# Reshaping a nanobody against a cupin domain protein

The target was a cupin domain-containing protein from Bacilli.

Target sequence: MDAKEYIERLNLALHPEGGYFKEVYQAKDEYELAEGKRKYFTSIYFLLTPETKSHLHRLNHDEVWYYHDGASLKIHCLYPDGHYQLVKLGKNLVNGEQLSFVVPAGVIFGSELAEGKFALVETVK

Starting nanobody, numbered sequentially along the chain: QVQLQESGGGLVQAGGSLRLSCAASGSISSSDPMGWYRQAPGKQREFVAISLLDVTRNAGSVKGRFTISRDNAKNTVYLQMNSLEPEDTAVYYCNVREDDDEYWGQGTQVTVSA

Predicted complex (target, then binder):
């Protein structure tokens, strides 16, 4: 299945920060934090293409990335102390690719294709 | 294979300014982080600043005084150093990370006199 088929069959929309996405599920239950109420989780499909520019951003909570299909991708992580970590998501476990990765709260991060035509992931936060 | 060449170091009075440059040979993408580190005599090499895509970060000790910038067309990263203090005296090294590979320049000496 190629990128175009995924976009059509999953009804992915163009993401304002690049790539294609769809909210898969938003939990109905909430819990209390110092900063207010928060849903237990939200799950999103995200599809990267070569035209998807890496866009760095930071979240107030952890975000888990799960690899689904396509080419491998890179997640660039810039920690508050200046530490840099490169994470590769994909199926080639022998080459150090991972099927999932947790981006910790407060880390500046962005993603891009390592190669190929697309990568499909699901993010949960 | 990436080779790095730093330049722009020298002797400067406290309160003065210097601009360091680091040119990279080979193919470097804007998603390959480039940064500056420094090492004073008898101390460990420490982080100064890093540029990745359109984001930069500075060490707390140089925040507001040093500015990293990058010209991707020239594969060059710069460090503008203002309000220099004697404690900034060190050899300054350029660093690039390309995938799993890490590259260092030979360093350029910065000496700040009182």
């Amino acid at each position: 299945m190629d990128a175009k088929e995924y976009i059509e069959r999953l009804n992915l929309a163009l993401h304002p920060e690049g790539g294609y996405f769809k909210e898969v599920y938003q939990a109905k239950d909430e819990y209390e934090l110092a900063e207010g109420k928060r849903k237990y989780f939200t799950s999103i499909y995200f599809l990267l293409t070569p035209e998807t520019k890496s866009h760095l951003h930071r979240l107030n909570h952890d975000e888990v990335w799960y690899y689904h299909d396509g080419a491998s991708l890179k997640i660039h992580c810039l920690y508050p102390d200046g530490h840099y970590q490169l994470v590769k998501l994909g199926k080639n476990l022998v080459n150090g690719e991972q099927l999932s990765f947790v981006v910790p709260a407060g880390v500046i991060f962005g993603s891009e294709l390592a190669e190929g035509k697309f990568a499909l992931v699901e993010t949960v936060k | 294979q990436v080779q790095l060449q730093e330049s722009g170091g020298g002797l400067v009075q406290a309160g003065g300014s210097l601009r360091l440059s680091c040119a990279a040979s080979g193919s470097i993408s804007s998603s390959d982080p480039m940064g500056w580190y420094r090492q004073a005599p008898g101390k460990q090499r420490e982080f100064v600043a890093i540029s990745l895509l359109d984001v930069t970060r500075n060490a707390g000790s140089v925040k507001g005084r040093f500015t990293i910038s990058r010209d991707n067309a020239k594969n060059t990263v710069y460090l503008q150093m203002n309000s220099l203090e004697p404690e900034d005296t060190a050899v300054y090294y350029c660093n690039v990370r390309e995938d799993d590979d890490e590259y260092w320049g030979q360093g350029t000496q910065v000496t700040v006199s009182a």

All structures and outcomes here came from comparing computed predictions, and none was measured.

## The loops facing target Y84 and L56

The first variant introduced P33A, M34A and L53F into the starting nanobody, the initial template. Binder P33 had rested against target Y84 and binder L53 against target S54 and L56, while M34 had no steady contact. The calculation rated it about level with the template, which was kept. A33 still met Y84, F53 added target H76, and binder L52 gained target H76 and L78. More contacts brought no net benefit, perhaps because gains and costs cancelled.

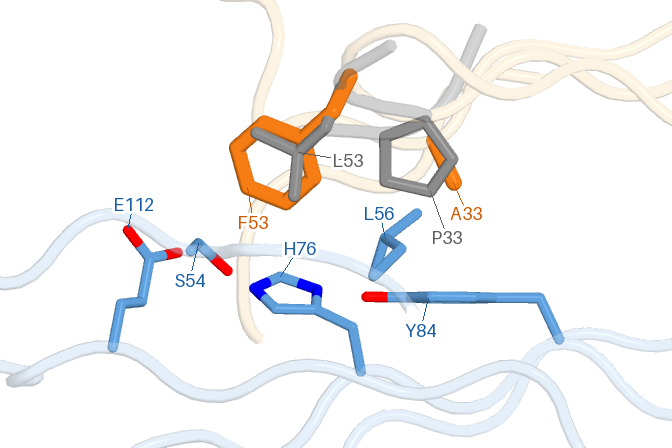
L53F and P33A beside target S54, L56, H76, Y84 and E112, with old side chains gray, new ones orange and target residues blue. These views use one predicted model apiece and draw its polar contacts as dashes; the text counts only contacts that most of the models share.

P33D put a negative charge in place of the proline lying against target Y84. The calculation strongly disfavored it and could not place the nanobody reliably. A carboxylate is costly to strip of water beside an aromatic ring, although losing proline's rigidity may have mattered as well.

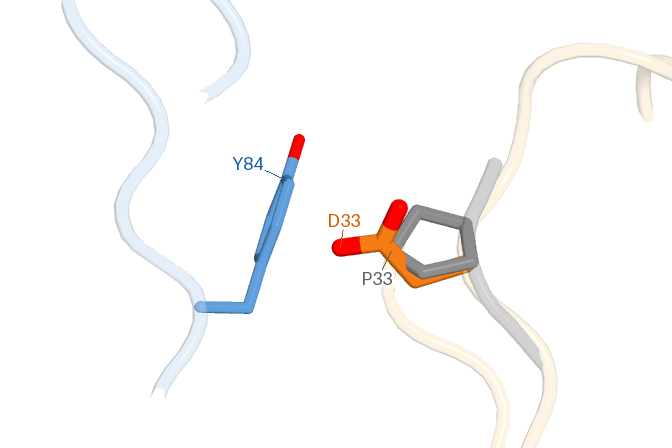
P33D near target Y84, with the variant laid onto the template's pose.

P33A alone tried a small, uncharged side chain at the same contact with target Y84. It too was strongly disfavored, with no dependable binding arrangement. Charge was therefore not needed to upset this position. Proline may have held the loop in shape, a loss that the first variant's other mutations apparently offset.

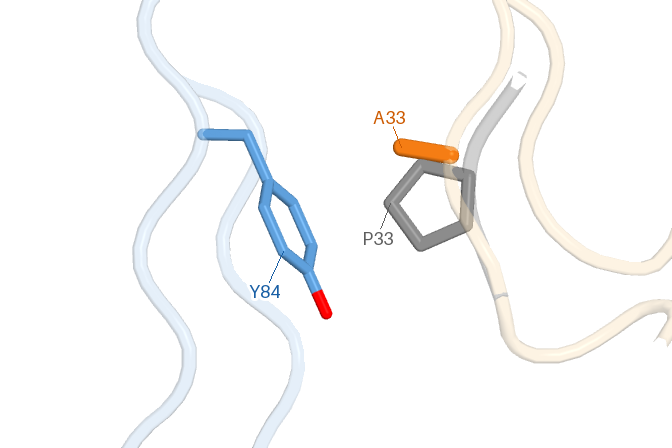
P33A beside target Y84.

Another variant combined P33A, R57Q and D100T. Binder P33 had touched target Y84, and binder D100 had formed a salt bridge with target K88. Binder R57 had leaned on target L78 and I108, close to the like charge of target R58. The calculation disfavored the combination. A33 kept Y84, Q57 hydrogen-bonded to the backbone of target Y79, T100 only grazed target L86, and L52 gained H76 and L78. Losing the proline or the salt bridge may have outweighed any relief from repulsion.

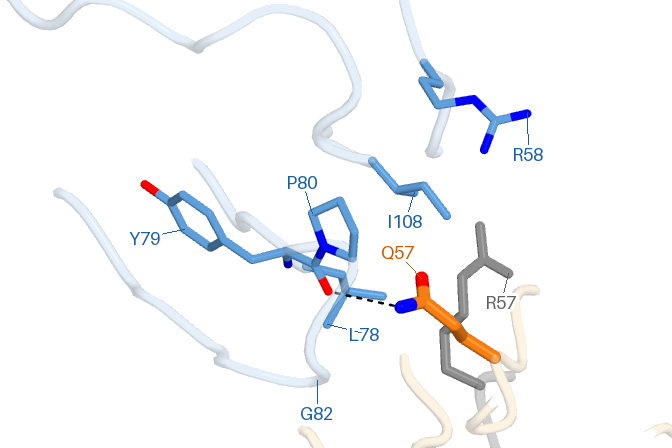
R57Q among target R58, L78, Y79, P80, G82 and I108.

Next came P33A, L53F, R97H and D100T together. In the template, P33 and R97 met target Y84, L53 met target S54 and L56, and D100 paired with target K88. This variant was favored by the calculation and became the template. A33 and H97 stayed on Y84, F53 added target H76, and T100 brushed target L86. Binder L52 gained target L78 and binder R57 hydrogen-bonded to that residue's backbone, while binder V55 lost target I108. The broader aromatic surface at 53 plausibly helped, but no single mutation could be credited.

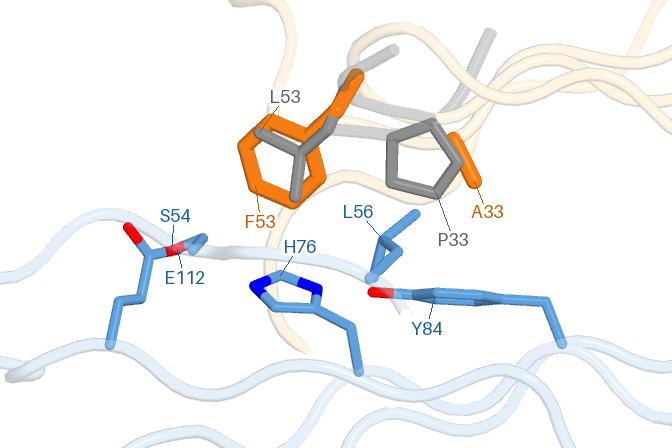
L53F and P33A with target S54, L56, H76, Y84 and E112.

S29T added a methyl group to a CDR1 residue with no steady target contact. The calculation was essentially indifferent, so serine stayed. Threonine found no partner either, as might be expected of a conservative change outside the interface.

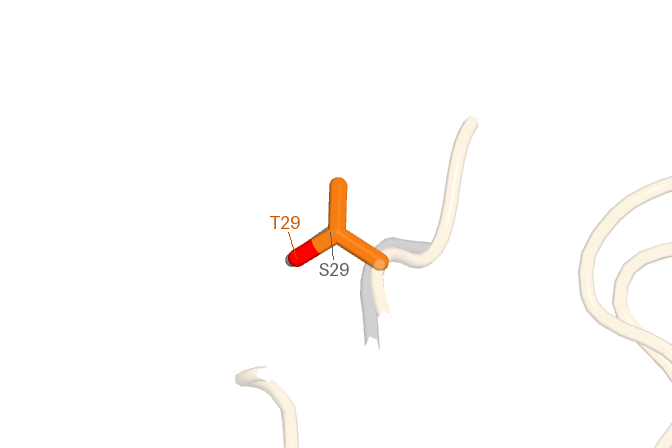
S29T, with no target residue near enough to draw.

## CDR2 around target L78

I50Y replaced the binder isoleucine that sat against target L78 with a bulkier aromatic residue. It was heavily disfavored by the calculation. Y50 touched both L78 and target G82, but binder R57 lost its hydrogen bond to the L78 backbone. The ring may have crowded a site suited to a compact side chain.

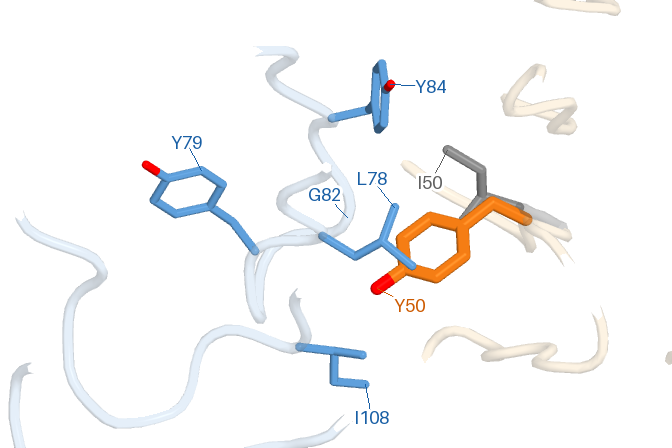
I50Y with target L78, Y79, G82, Y84 and I108.

L52V shortened a binder leucine nestled among target L56, H76, L78 and Y84. The calculation disfavored the change. Valine only skimmed L56, L78 and Y84, and the hydrogen bond from binder R57 to L78 again disappeared. With one carbon fewer, valine probably could not reach far enough to fill this largely nonpolar patch.

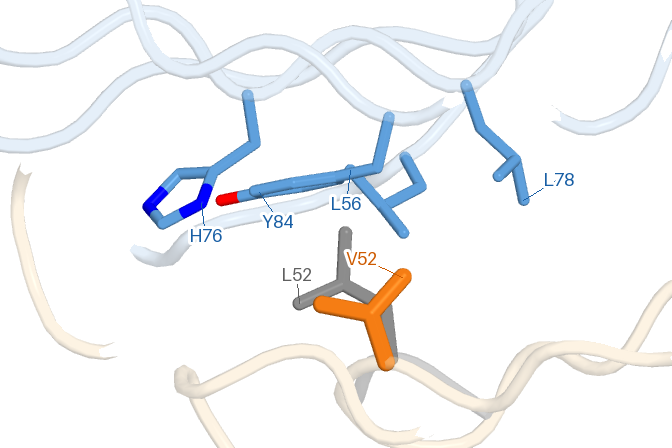
L52V facing target L56, H76, L78 and Y84.

R57M removed the binder's positive charge near target R58. The arginine had also hydrogen-bonded to the backbone of target L78 and Y79 and lain against target I108. The calculation favored methionine, and it was carried forward. M57 traded those contacts for packing against target G82, suggesting that the hydrogen bonds had not repaid the cost of keeping like charges together. Glutamine had also removed the charge, but its accompanying mutations obscured its own effect.

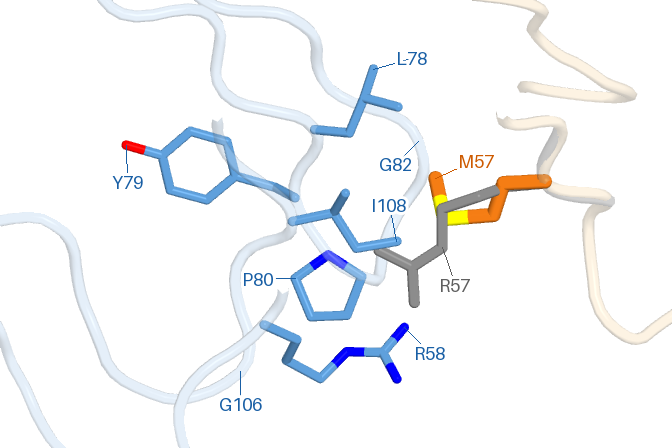
R57M near target R58, L78, Y79, P80, G82, G106 and I108.

## The patch around target H76

S31T, A33Y, L52P and D99E were then made together. Binder S31 had lightly touched target H76, Y84 and E112, A33 had met Y84, L52 had filled its nonpolar patch, and D99 had formed salt bridges with target K74 and K88. The set was strongly disfavored, and the calculation found no trustworthy complex. Proline could have distorted CDR2, or tyrosine crowded Y84, but the causes could not be separated.

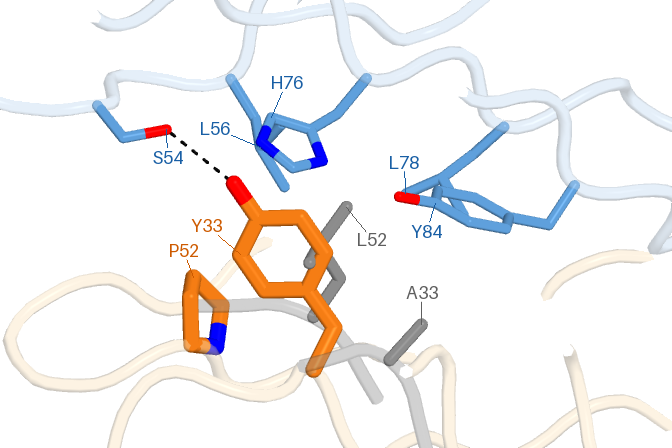
L52P and A33Y with target S54, L56, H76, L78 and Y84.

L52Y placed a large ring where the binder's leucine contacted target L56, H76, L78 and Y84. The calculation disfavored it by a wide margin and left the nanobody's placement uncertain. Whereas valine had seemed too short, tyrosine was probably too bulky for the space.

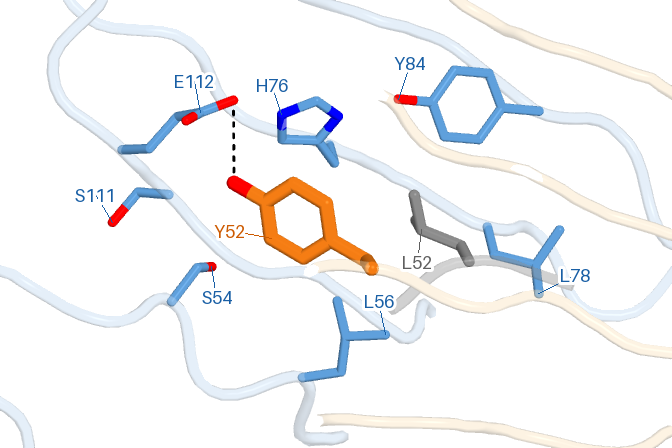
L52Y amid target S54, L56, H76, L78, Y84, S111 and E112.

The next variant carried S31N, L52I, H97L and D99L. In the template, S31 brushed target H76, Y84 and E112, L52 occupied its patch, H97 lay on Y84, and D99 paired with target K74 and K88. This combination was sharply disfavored by the calculation, with no reliable arrangement to inspect. Leucine at 99 could not form salt bridges, and isoleucine branches closer to the backbone than leucine, but any of the mutations might have contributed.

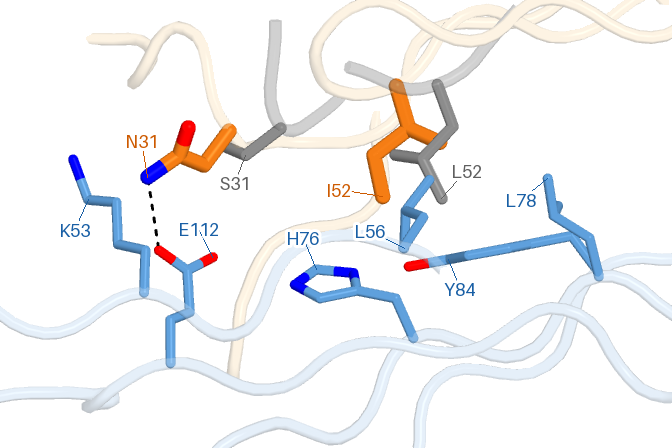
L52I and S31N with target K53, L56, H76, L78, Y84 and E112.

## CDR3 and the surroundings of target Y84

H97L on its own exchanged the binder histidine on target Y84 for an aliphatic side chain. The calculation strongly disfavored it. L97 still touched Y84, so the contacts did not explain the drop, though histidine's flat, polar ring may have suited the tyrosine better. This mutation could have accounted for much of the preceding result.

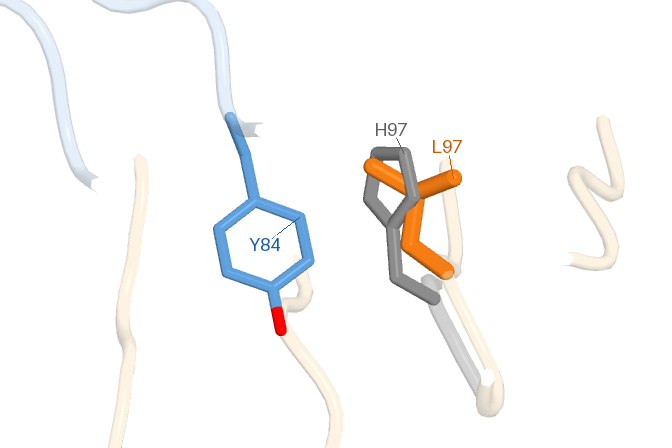
H97L beside target Y84.

M34A, N58Y and E98I changed binder residues that all lacked steady contact with the target. Favored by the calculation, this variant became the template. None of the new side chains made a steady contact either, leaving the gain unexplained. An indirect effect on loop shape was possible, but it could not be assigned to any one mutation.

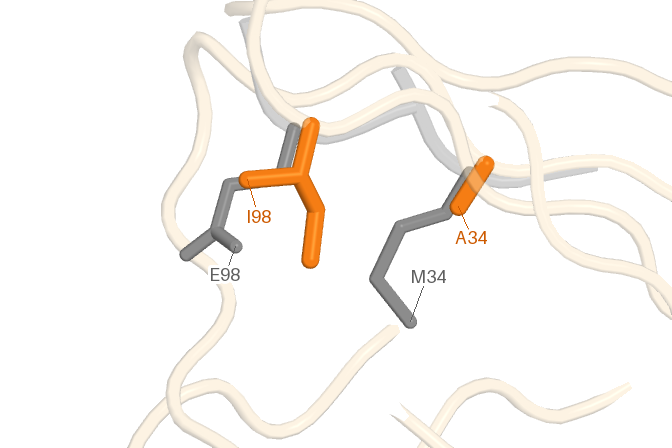
M34A and E98I, with no target residue close enough to show.

H97V put a small, branched side chain where the binder's histidine met target Y84. It was disfavored relative to the new template. Valine retained the contact, as leucine had, suggesting that nonpolar contact alone did not replace what histidine offered.

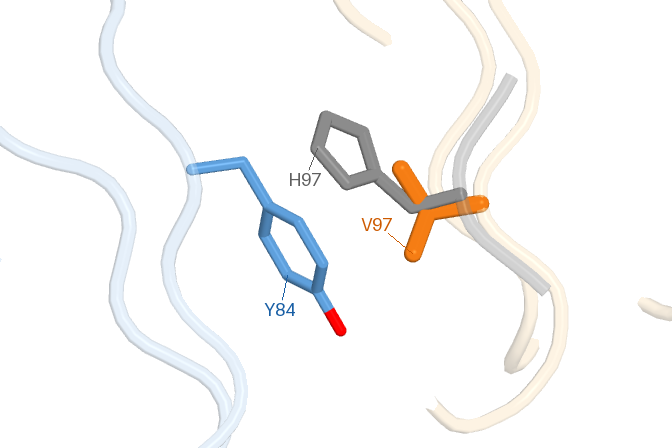
H97V next to target Y84.

H97F swapped the same histidine on target Y84 for a larger, nonpolar ring. The calculation disfavored this as well. F97 still lay against Y84, so an aromatic ring was apparently not sufficient. Histidine's size or polarity may have mattered, although the contacts did not distinguish these explanations.

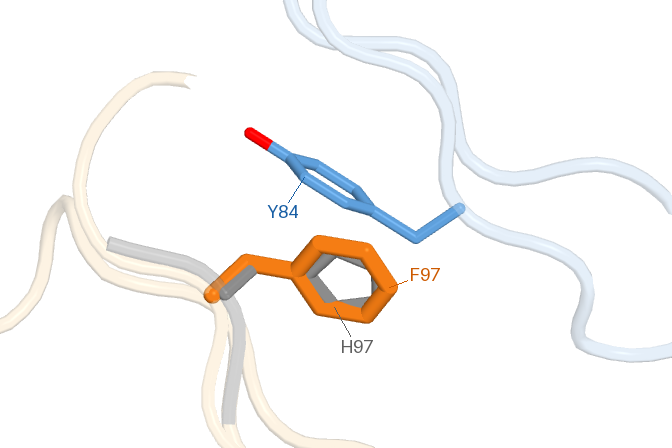
H97F alongside target Y84.

L52M substituted a flexible, unbranched chain for the binder leucine among target L56, H76, L78 and Y84. The variant was disfavored by the calculation, and leucine stayed. Methionine reached all the same partners, so the difference may have lain in a poorer fit or the cost of immobilizing a flexible side chain.

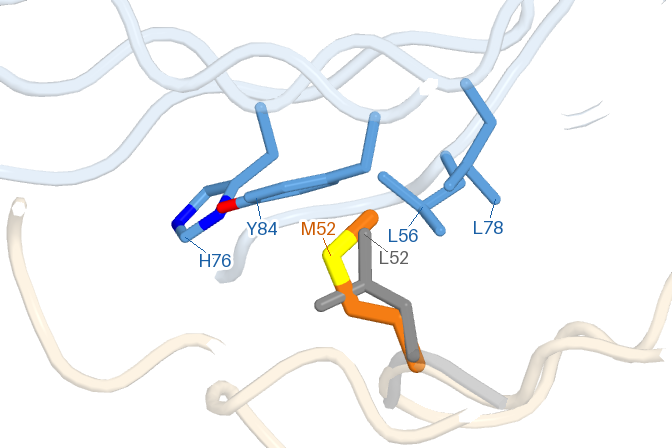
L52M with target L56, H76, L78 and Y84.

## The interface as a whole

The best design carried P33A, M34A, L53F, R57M, N58Y, R97H, E98I and D100T. The calculation strongly favored it over the starting nanobody and predicted its interface with confidence.

Final sequence: QVQLQESGGGLVQAGGSLRLSCAASGSISSSDAAGWYRQAPGKQREFVAISLFDVTMYAGSVKGRFTISRDNAKNTVYLQMNSLEPEDTAVYYCNVHIDTDEYWGQGTQVTVSA

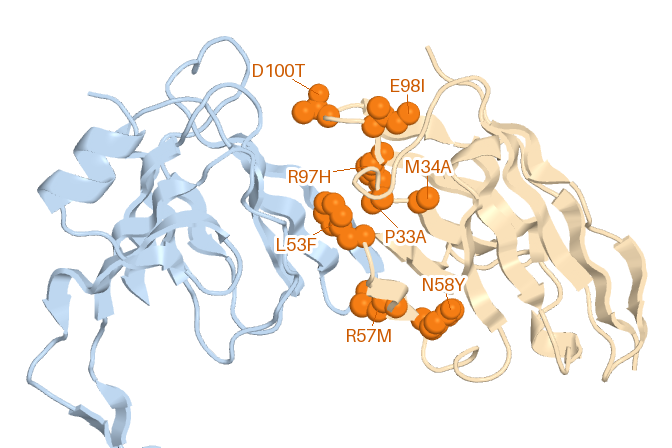
The whole final complex, with the target pale blue, the binder pale orange and side chains that differ from the start as orange spheres.

The predictions favored a binder that covered target L56, H76, L78 and Y84 with closely fitted, mostly nonpolar side chains. Binder L52 sat at the center, where leucine was preferred to shorter, bulkier or more flexible replacements. Around it, compact I50 met target L78, V55 met target L56, and aromatic F53 spanned target S54, L56 and H76, although F53 was never tested alone. Against target Y84, binder position 97 did better with histidine than with leucine, valine or phenylalanine, while alanine replaced proline at 33 acceptably only alongside other mutations.

At the edges, the favored design placed neutral M57 against target G82 and paired acidic D99 with target K88. The binder's framework contributed too, with Y37 hydrogen-bonding to the backbone of target G82 and F47 resting on target D81 and G82. The predictions argued against a positive charge at binder position 57, aspartate at 33, tyrosine at 50 or 52, and purely nonpolar substitutes for H97.